A nanobody interface with a DUF488 domain-containing protein

A phenylalanine on a helix was the most distinctive residue of the site modelled on this target, a bacterial DUF488 domain-containing protein. Its ring lay among a leucine and acidic glutamates of the same helix, and a nearby loop offered a similar mixture of hydrophobic and acidic side chains.

The target sequence was: MKTGYFKQIDDNLKMGYVSISMYPSKNKNVLFEFKSLAPNWKLDQMLKAKNITETDFEKEYLVQLNYLNANTIFEEINFLTGGKEPILMTHGNKTSFCHRHILAKWFENELGIEIDEFKIGTVKRSNGYMKKITQKRLFENE

The starting nanobody (VHH) sequence was: QVQLQESGGGLVQAGGSLRLSCAASGNDISGDSVGWYRQAPGKEREFVAAILLGGETFYADSVKGRFTISRDNAKNTVYLQMNSLKPEDTAVYYCASRSNPYWGQGTQVTVSS

Every structure and binding outcome described here came from prediction, and nothing was measured. Residues were numbered sequentially along each chain, without an antibody numbering scheme.

In the starting model, the helix phenylalanine, target F79, lay against binder S33 and R98, and its backbone formed a hydrogen bond with binder Y37. Binder F47, L52 and F58 gathered around target L80, with F47 and F58 also reaching the target loop from F32 to F34. Salt bridges joined binder R98 to target E75 and binder E44 to target K84, while binder D61 sat near the like charge of target E33. Each candidate was made from the best design so far, called the working design, and compared with it. All mutations were in the binder.

The first candidate combined G35->Y in CDR1 with L52->H in CDR2 and ranked lower than the starting design. G35 had only grazed target F79, whereas L52 had rested on target E76 and L80. The mutant could not be placed reliably on the target. Crowding by the tyrosine and the loss of a hydrophobic leucine were both plausible causes, but they could not be separated.

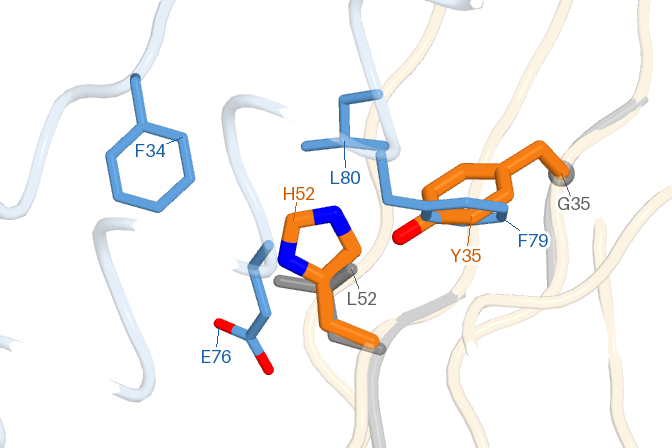
G35->Y and L52->H laid onto the earlier design's pose, with old side chains in gray, new ones in orange, and target F34, E76, F79 and L80 in blue. Throughout, dashed lines are the polar contacts of just the one model drawn; the text follows the consensus of the predictions, so the two can differ.

With F58->K in CDR2, the candidate scored about level with the working design and was not kept. The phenylalanine had lain against target E33, F34 and L80. The lysine still met F34 and formed a hydrogen bond to the backbone of E33, and binder D61 no longer sat close to that glutamate. These polar changes may have offset the lost packing, which suggested that an aromatic ring was dispensable here.

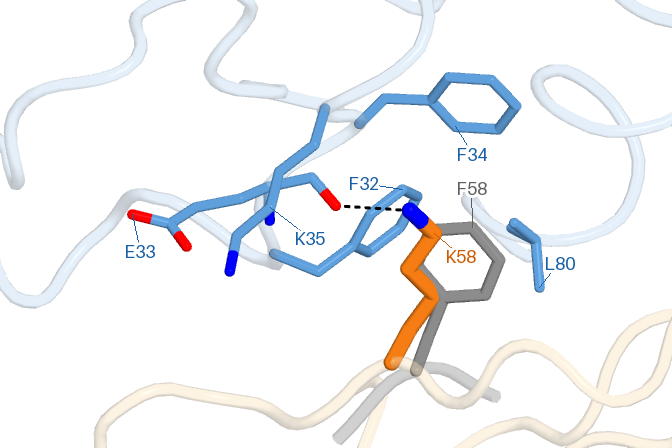
F58->K beside target F32, E33, F34, K35 and L80.

The CDR1 mutation S33->T was expected to hurt binding. Serine had sat directly against target F79, and with threonine the prediction gave no dependable arrangement of the complex. Threonine adds only a methyl group, so the space beside the ring may have been too tight for a branched side chain.

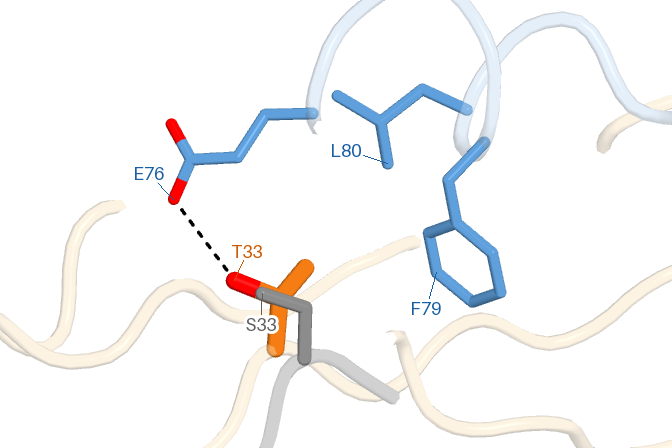
S33->T with target E76, F79 and L80.

R98->P, in CDR3, scored below the working design. The arginine had paired its charge with target E75 while lying against F79, a combination well suited to a helix both acidic and aromatic. No trustworthy pose emerged for the proline variant. Proline cannot form the salt bridge and also restricts the backbone, and either effect could have contributed.

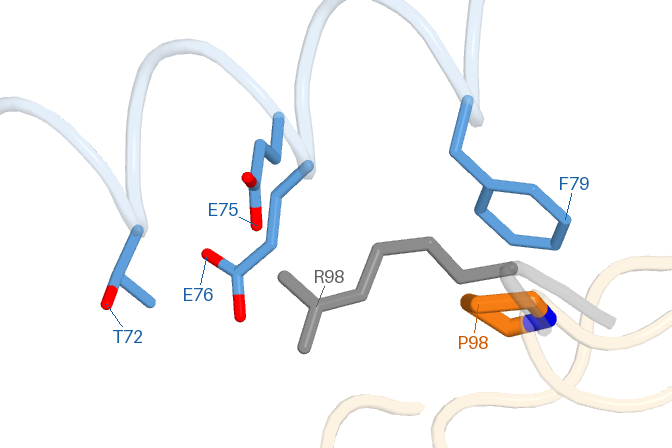
R98->P with target T72, E75, E76 and F79.

A candidate carrying S33->P in CDR1 and A50->T in CDR2 ranked lower. Beforehand, S33 had met target F79 and A50 had just reached target L80; afterwards, the binder's placement was uncertain. The result agreed with a preference for serine at position 33, although the larger residue at position 50 might also have been responsible.

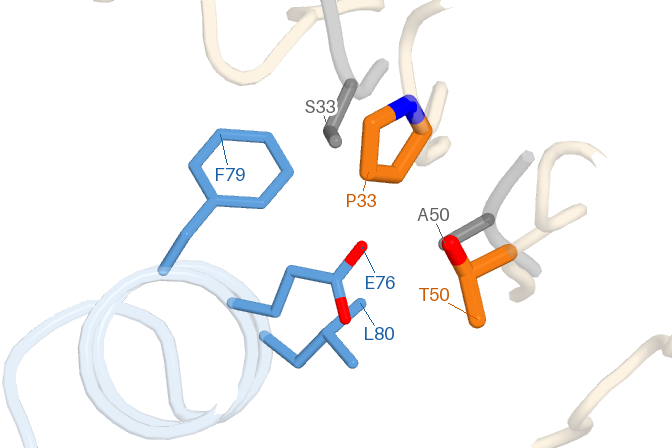
S33->P and A50->T near target E76, F79 and L80.

Introducing S97->D into CDR3 was expected to hurt. The serine had made only marginal contact with target F79, and the aspartate variant yielded no reliable complex to inspect. An added negative charge might have been unwelcome near the acidic helix, but no modelled contact established this.

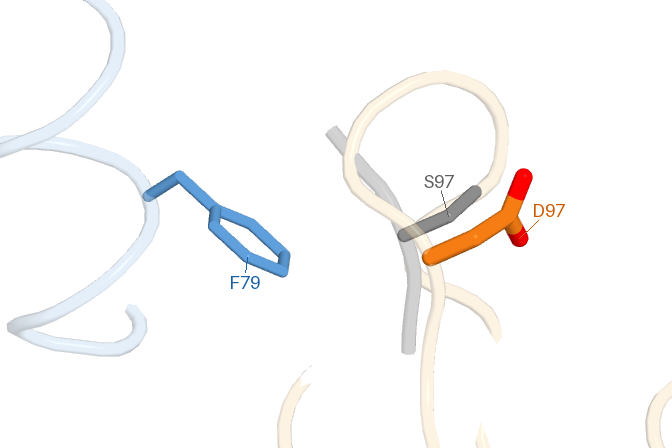
S97->D and target F79.

A96->R, at the start of CDR3, scored far above the starting sequence and became the working design. Alanine had scarcely reached target F79, whereas arginine lay against that residue and formed a hydrogen bond to its backbone. Elsewhere, binder Y37 and W103 gained packing against target G82, and binder F58 against target F32. The long side chain apparently bridged a gap, offering a nonpolar stem for packing and a hydrogen-bond donor at its tip, and the surrounding surfaces seemed to settle closer together.

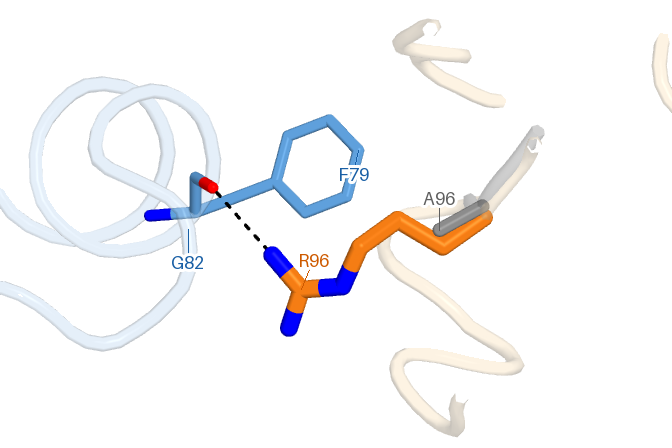
A96->R with target F79 and G82.

On this new background, S97->F ranked far lower. Like the serine, the phenylalanine only brushed target F79, so the contacts did not explain the decline. One possibility was that the bulky ring disturbed CDR3 between the interface arginines R96 and R98.

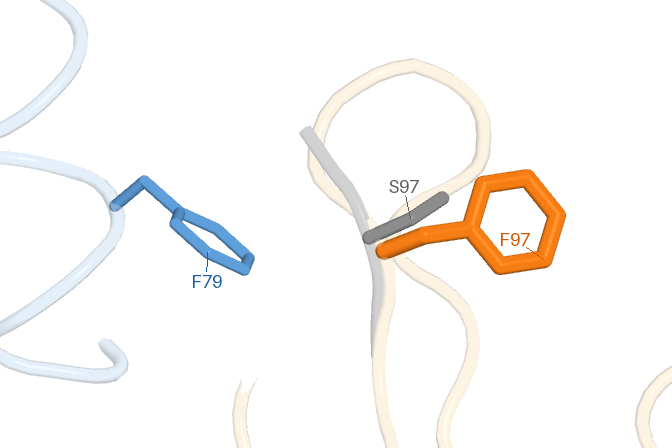
S97->F and target F79.

Together, G31->S in CDR1 and L53->S in CDR2 were expected to help, and both were carried forward. Position 31 had no persistent contact with the target before or after. Position 53 went from having none to lightly touching target E76. Exchanging a leucine that did no packing on the target for a small polar residue may have suited this acidic edge, but the contact was slight and neither mutation was tested alone.

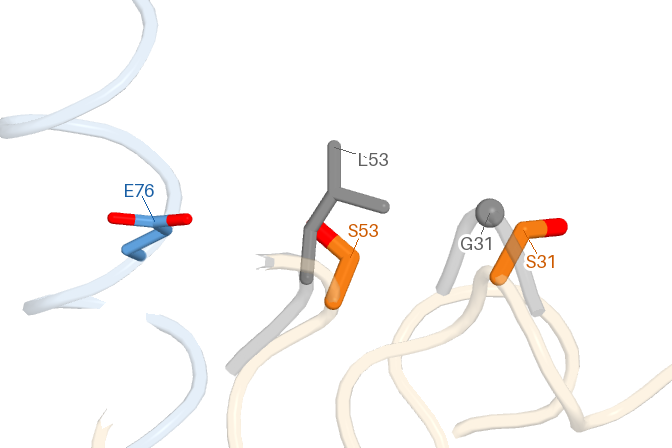
G31->S and L53->S with target E76.

The candidate with G35->T in CDR1 scored far below the working design. Threonine pressed against target F79, which glycine had hardly touched, but binder R96 lost its hydrogen bond to the F79 backbone and binder W103 came away from target G82. A local gain in packing thus seemed to displace more valuable interactions. Taken with the earlier tyrosine variant, this suggested that glycine left necessary room.

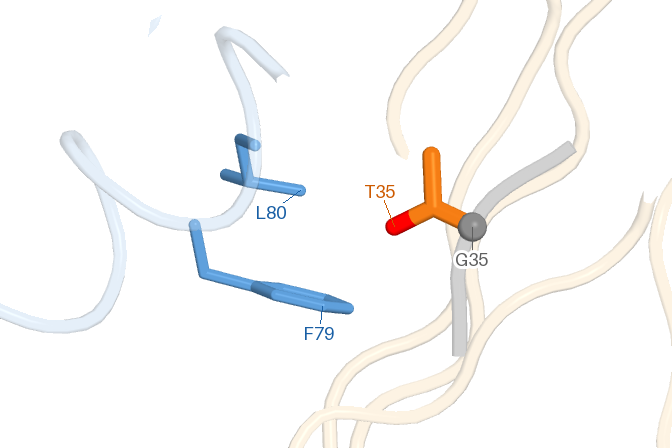
G35->T beside target F79 and L80.

R96->H in CDR3 was expected to hurt considerably. Histidine kept only a glancing contact with target F79, without the arginine's packing or backbone hydrogen bond. The losses extended into the binder framework: Y37 gave up a hydrogen bond to the backbone of target L80, F47 left target L31, and W103 left target G82. Histidine, like the original alanine, was probably too short to hold this part of the interface together.

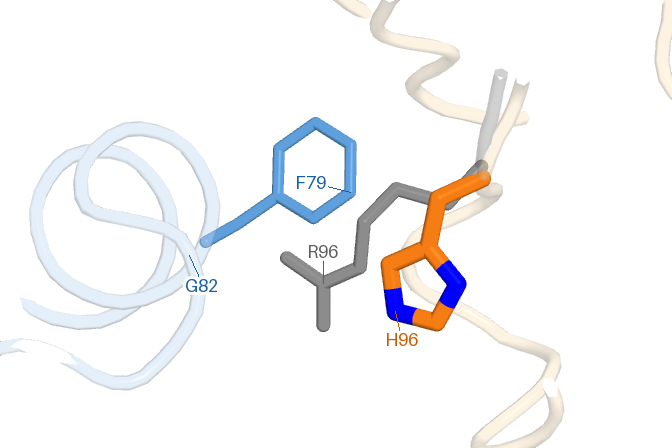
R96->H with target F79 and G82.

Pairing V34->N in CDR1 with F58->R in CDR2 gave a candidate that ranked much lower. Binder position 34 remained at the fringe of target F79. At position 58, packing against target F32, F34 and L80 gave way to faint contacts with target E33, F34, S36 and L80. The arginine seemed to fit loosely, although asparagine could also have unsettled the nanobody at a position that usually faces its core.

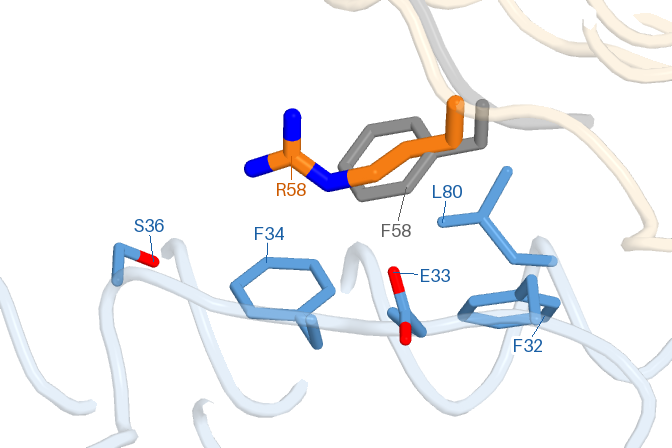
F58->R among target F32, E33, F34, S36 and L80.

F58->W alone scored far below the working design. Tryptophan retained contact with target F32 and F34 but lay against E33 in place of L80. The larger ring may have fitted the hydrophobic patch poorly and spilled toward the charged part of the loop. Additional aromatic surface brought no predicted benefit.

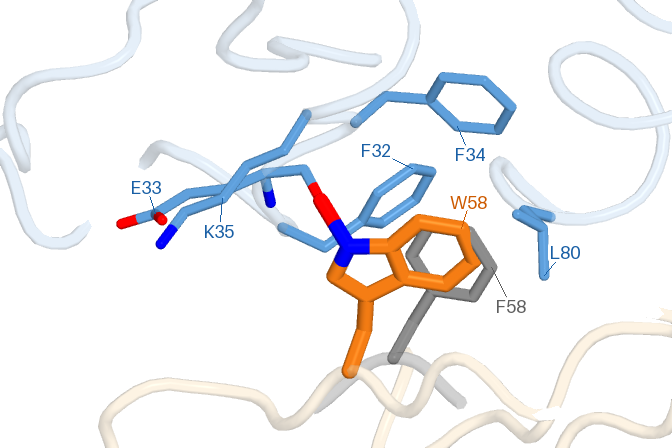
F58->W among target F32, E33, F34, K35 and L80.

The double CDR3 mutation R96->V and R98->W was expected to hurt greatly. Both arginines had lain against target F79, with R96 bonding to its backbone and R98 also engaging target E75 and E76. Without them, no convincing pose was found. Hydrophobic replacements could supply neither the side-chain hydrogen bond at 96 nor the salt bridge at 98, though the share of each loss remained unknown.

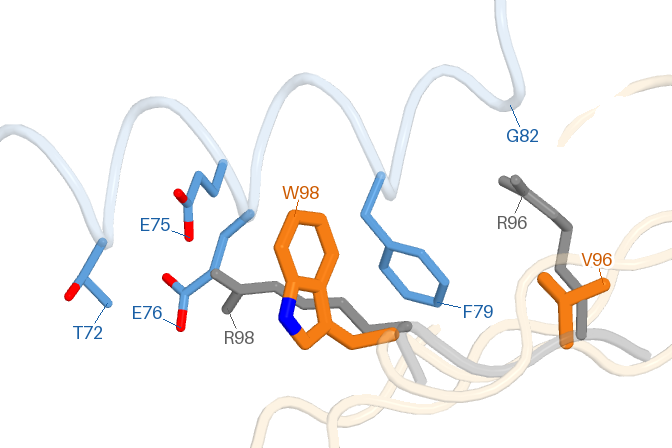
R96->V and R98->W with target T72, E75, E76, F79 and G82.

F58->Y in CDR2 ranked lower than the working design. Where phenylalanine had rested on target F32, F34 and L80, tyrosine rested on F34 alone. Its hydroxyl makes the side chain longer and more polar, and the result added to the indications that residues larger than phenylalanine were poorly accommodated here.

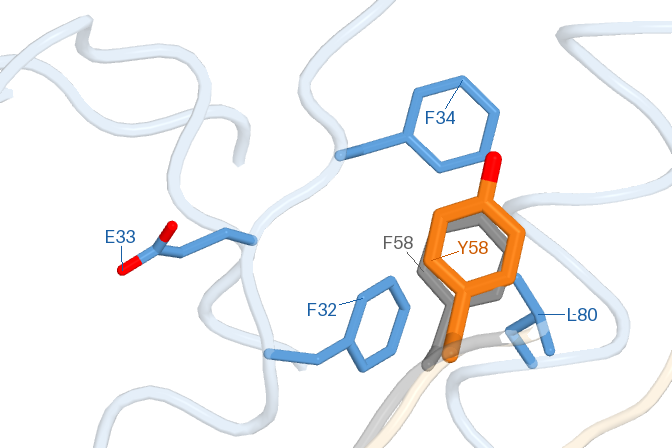
F58->Y beside target F32, E33, F34 and L80.

A candidate with Y59->L in CDR2 and R98->L in CDR3 scored far below the working design. Position 59 skimmed target L31 and F32 with either side chain. Leucine at 98 preserved packing against target F79 but lost the salt bridge to E75 and the contact with E76, while binder F47 and W103 parted from target L31 and G82, respectively. The missing positive charge was a likely cause, consistent with the other replacements of R98, but an effect of Y59->L could not be excluded.

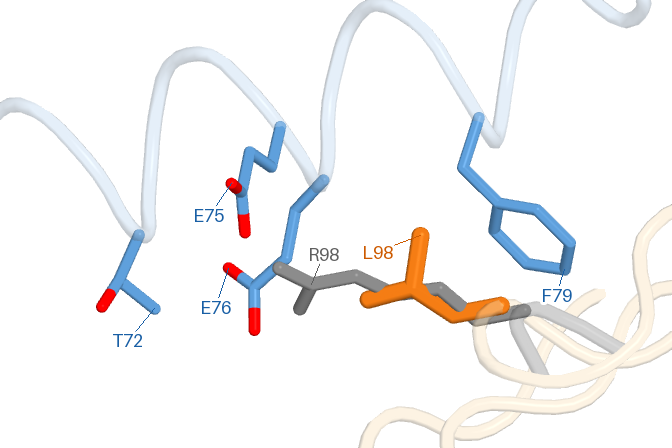
R98->L with target T72, E75, E76 and F79.

F58->I in CDR2 ranked higher and was taken into the working design. Isoleucine kept the packing against target F32 and F34 and gave up that against L80, so the contacts alone did not account for the gain. They did show that losing L80 was an insufficient explanation for the tryptophan and tyrosine results. A compact hydrophobic side chain may simply have fitted the loop better, with slender lysine tolerated and the bulkier residues disfavoured.

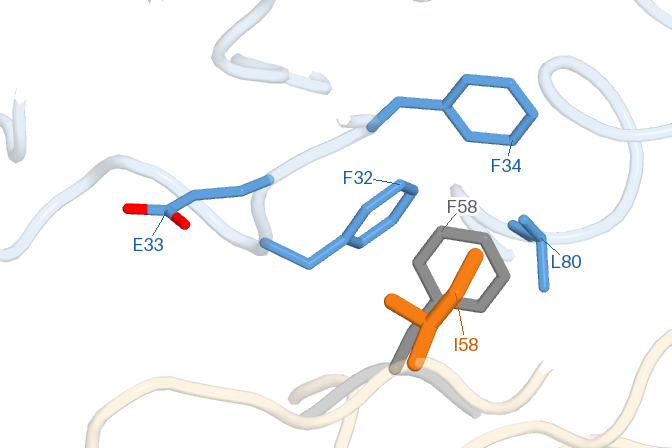
F58->I beside target F32, E33, F34 and L80.

S97->K in CDR3 left the ranking essentially unchanged, and serine was retained. Lysine remained at the margin of target F79, and new packing of binder P101 against that residue brought no net advantage. Position 97 therefore accepted a flexible, positive side chain where aspartate and phenylalanine had ranked lower, perhaps for reasons of charge and loop shape.

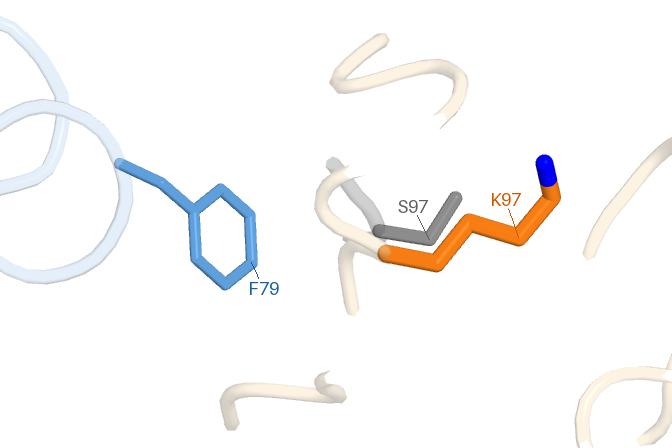
S97->K and target F79.

The best design overall carried G31->S, L53->S, F58->I and A96->R. It ranked far higher than the starting nanobody, and its interface was predicted with confidence.

Its sequence was: QVQLQESGGGLVQAGGSLRLSCAASGNDISSDSVGWYRQAPGKEREFVAAILSGGETIYADSVKGRFTISRDNAKNTVYLQMNSLKPEDTAVYYCRSRSNPYWGQGTQVTVSS

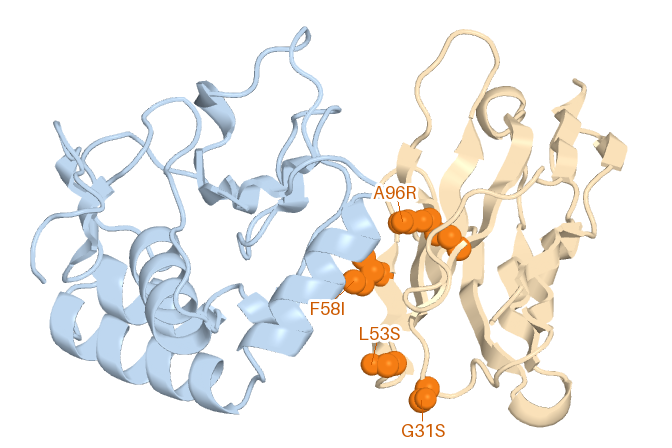
The whole final complex, with the target in pale blue, the binder in pale orange, and the side chains that differ from the start as orange spheres.

Taken together, the predictions favoured a binder that surrounded target F79 and satisfied the polar groups nearby. Arginine was preferred at binder position 96, where it packed against F79 and bonded to its backbone, and at position 98, where in the final model it lay against F79 and formed salt bridges with target E75 and E76. Small residues were favoured close to the ring: glycine at binder position 35, and serine at 33, which also formed a hydrogen bond with target E76.

Toward the target loop, the predictions favoured moderately sized hydrophobic residues, with binder I58 against target F32 and F34, and binder L52 against target F34 and L80. The serines at binder positions 31 and 53 were supported only as a pair. The binder framework, which was never varied, completed the modelled interface: Y37 bonded to the backbone of target F79 and L80, F47 met target F32, W103 met target G82, and E44 and K64 paired with target K84 and E33, respectively. Binder D61 remained near target E33, an untested possible source of repulsion.

The changes to avoid, on these predictions, were replacing either CDR3 arginine, adding bulk at binder positions 33 or 35, exceeding the size of phenylalanine at 58, and placing aspartate or phenylalanine at 97.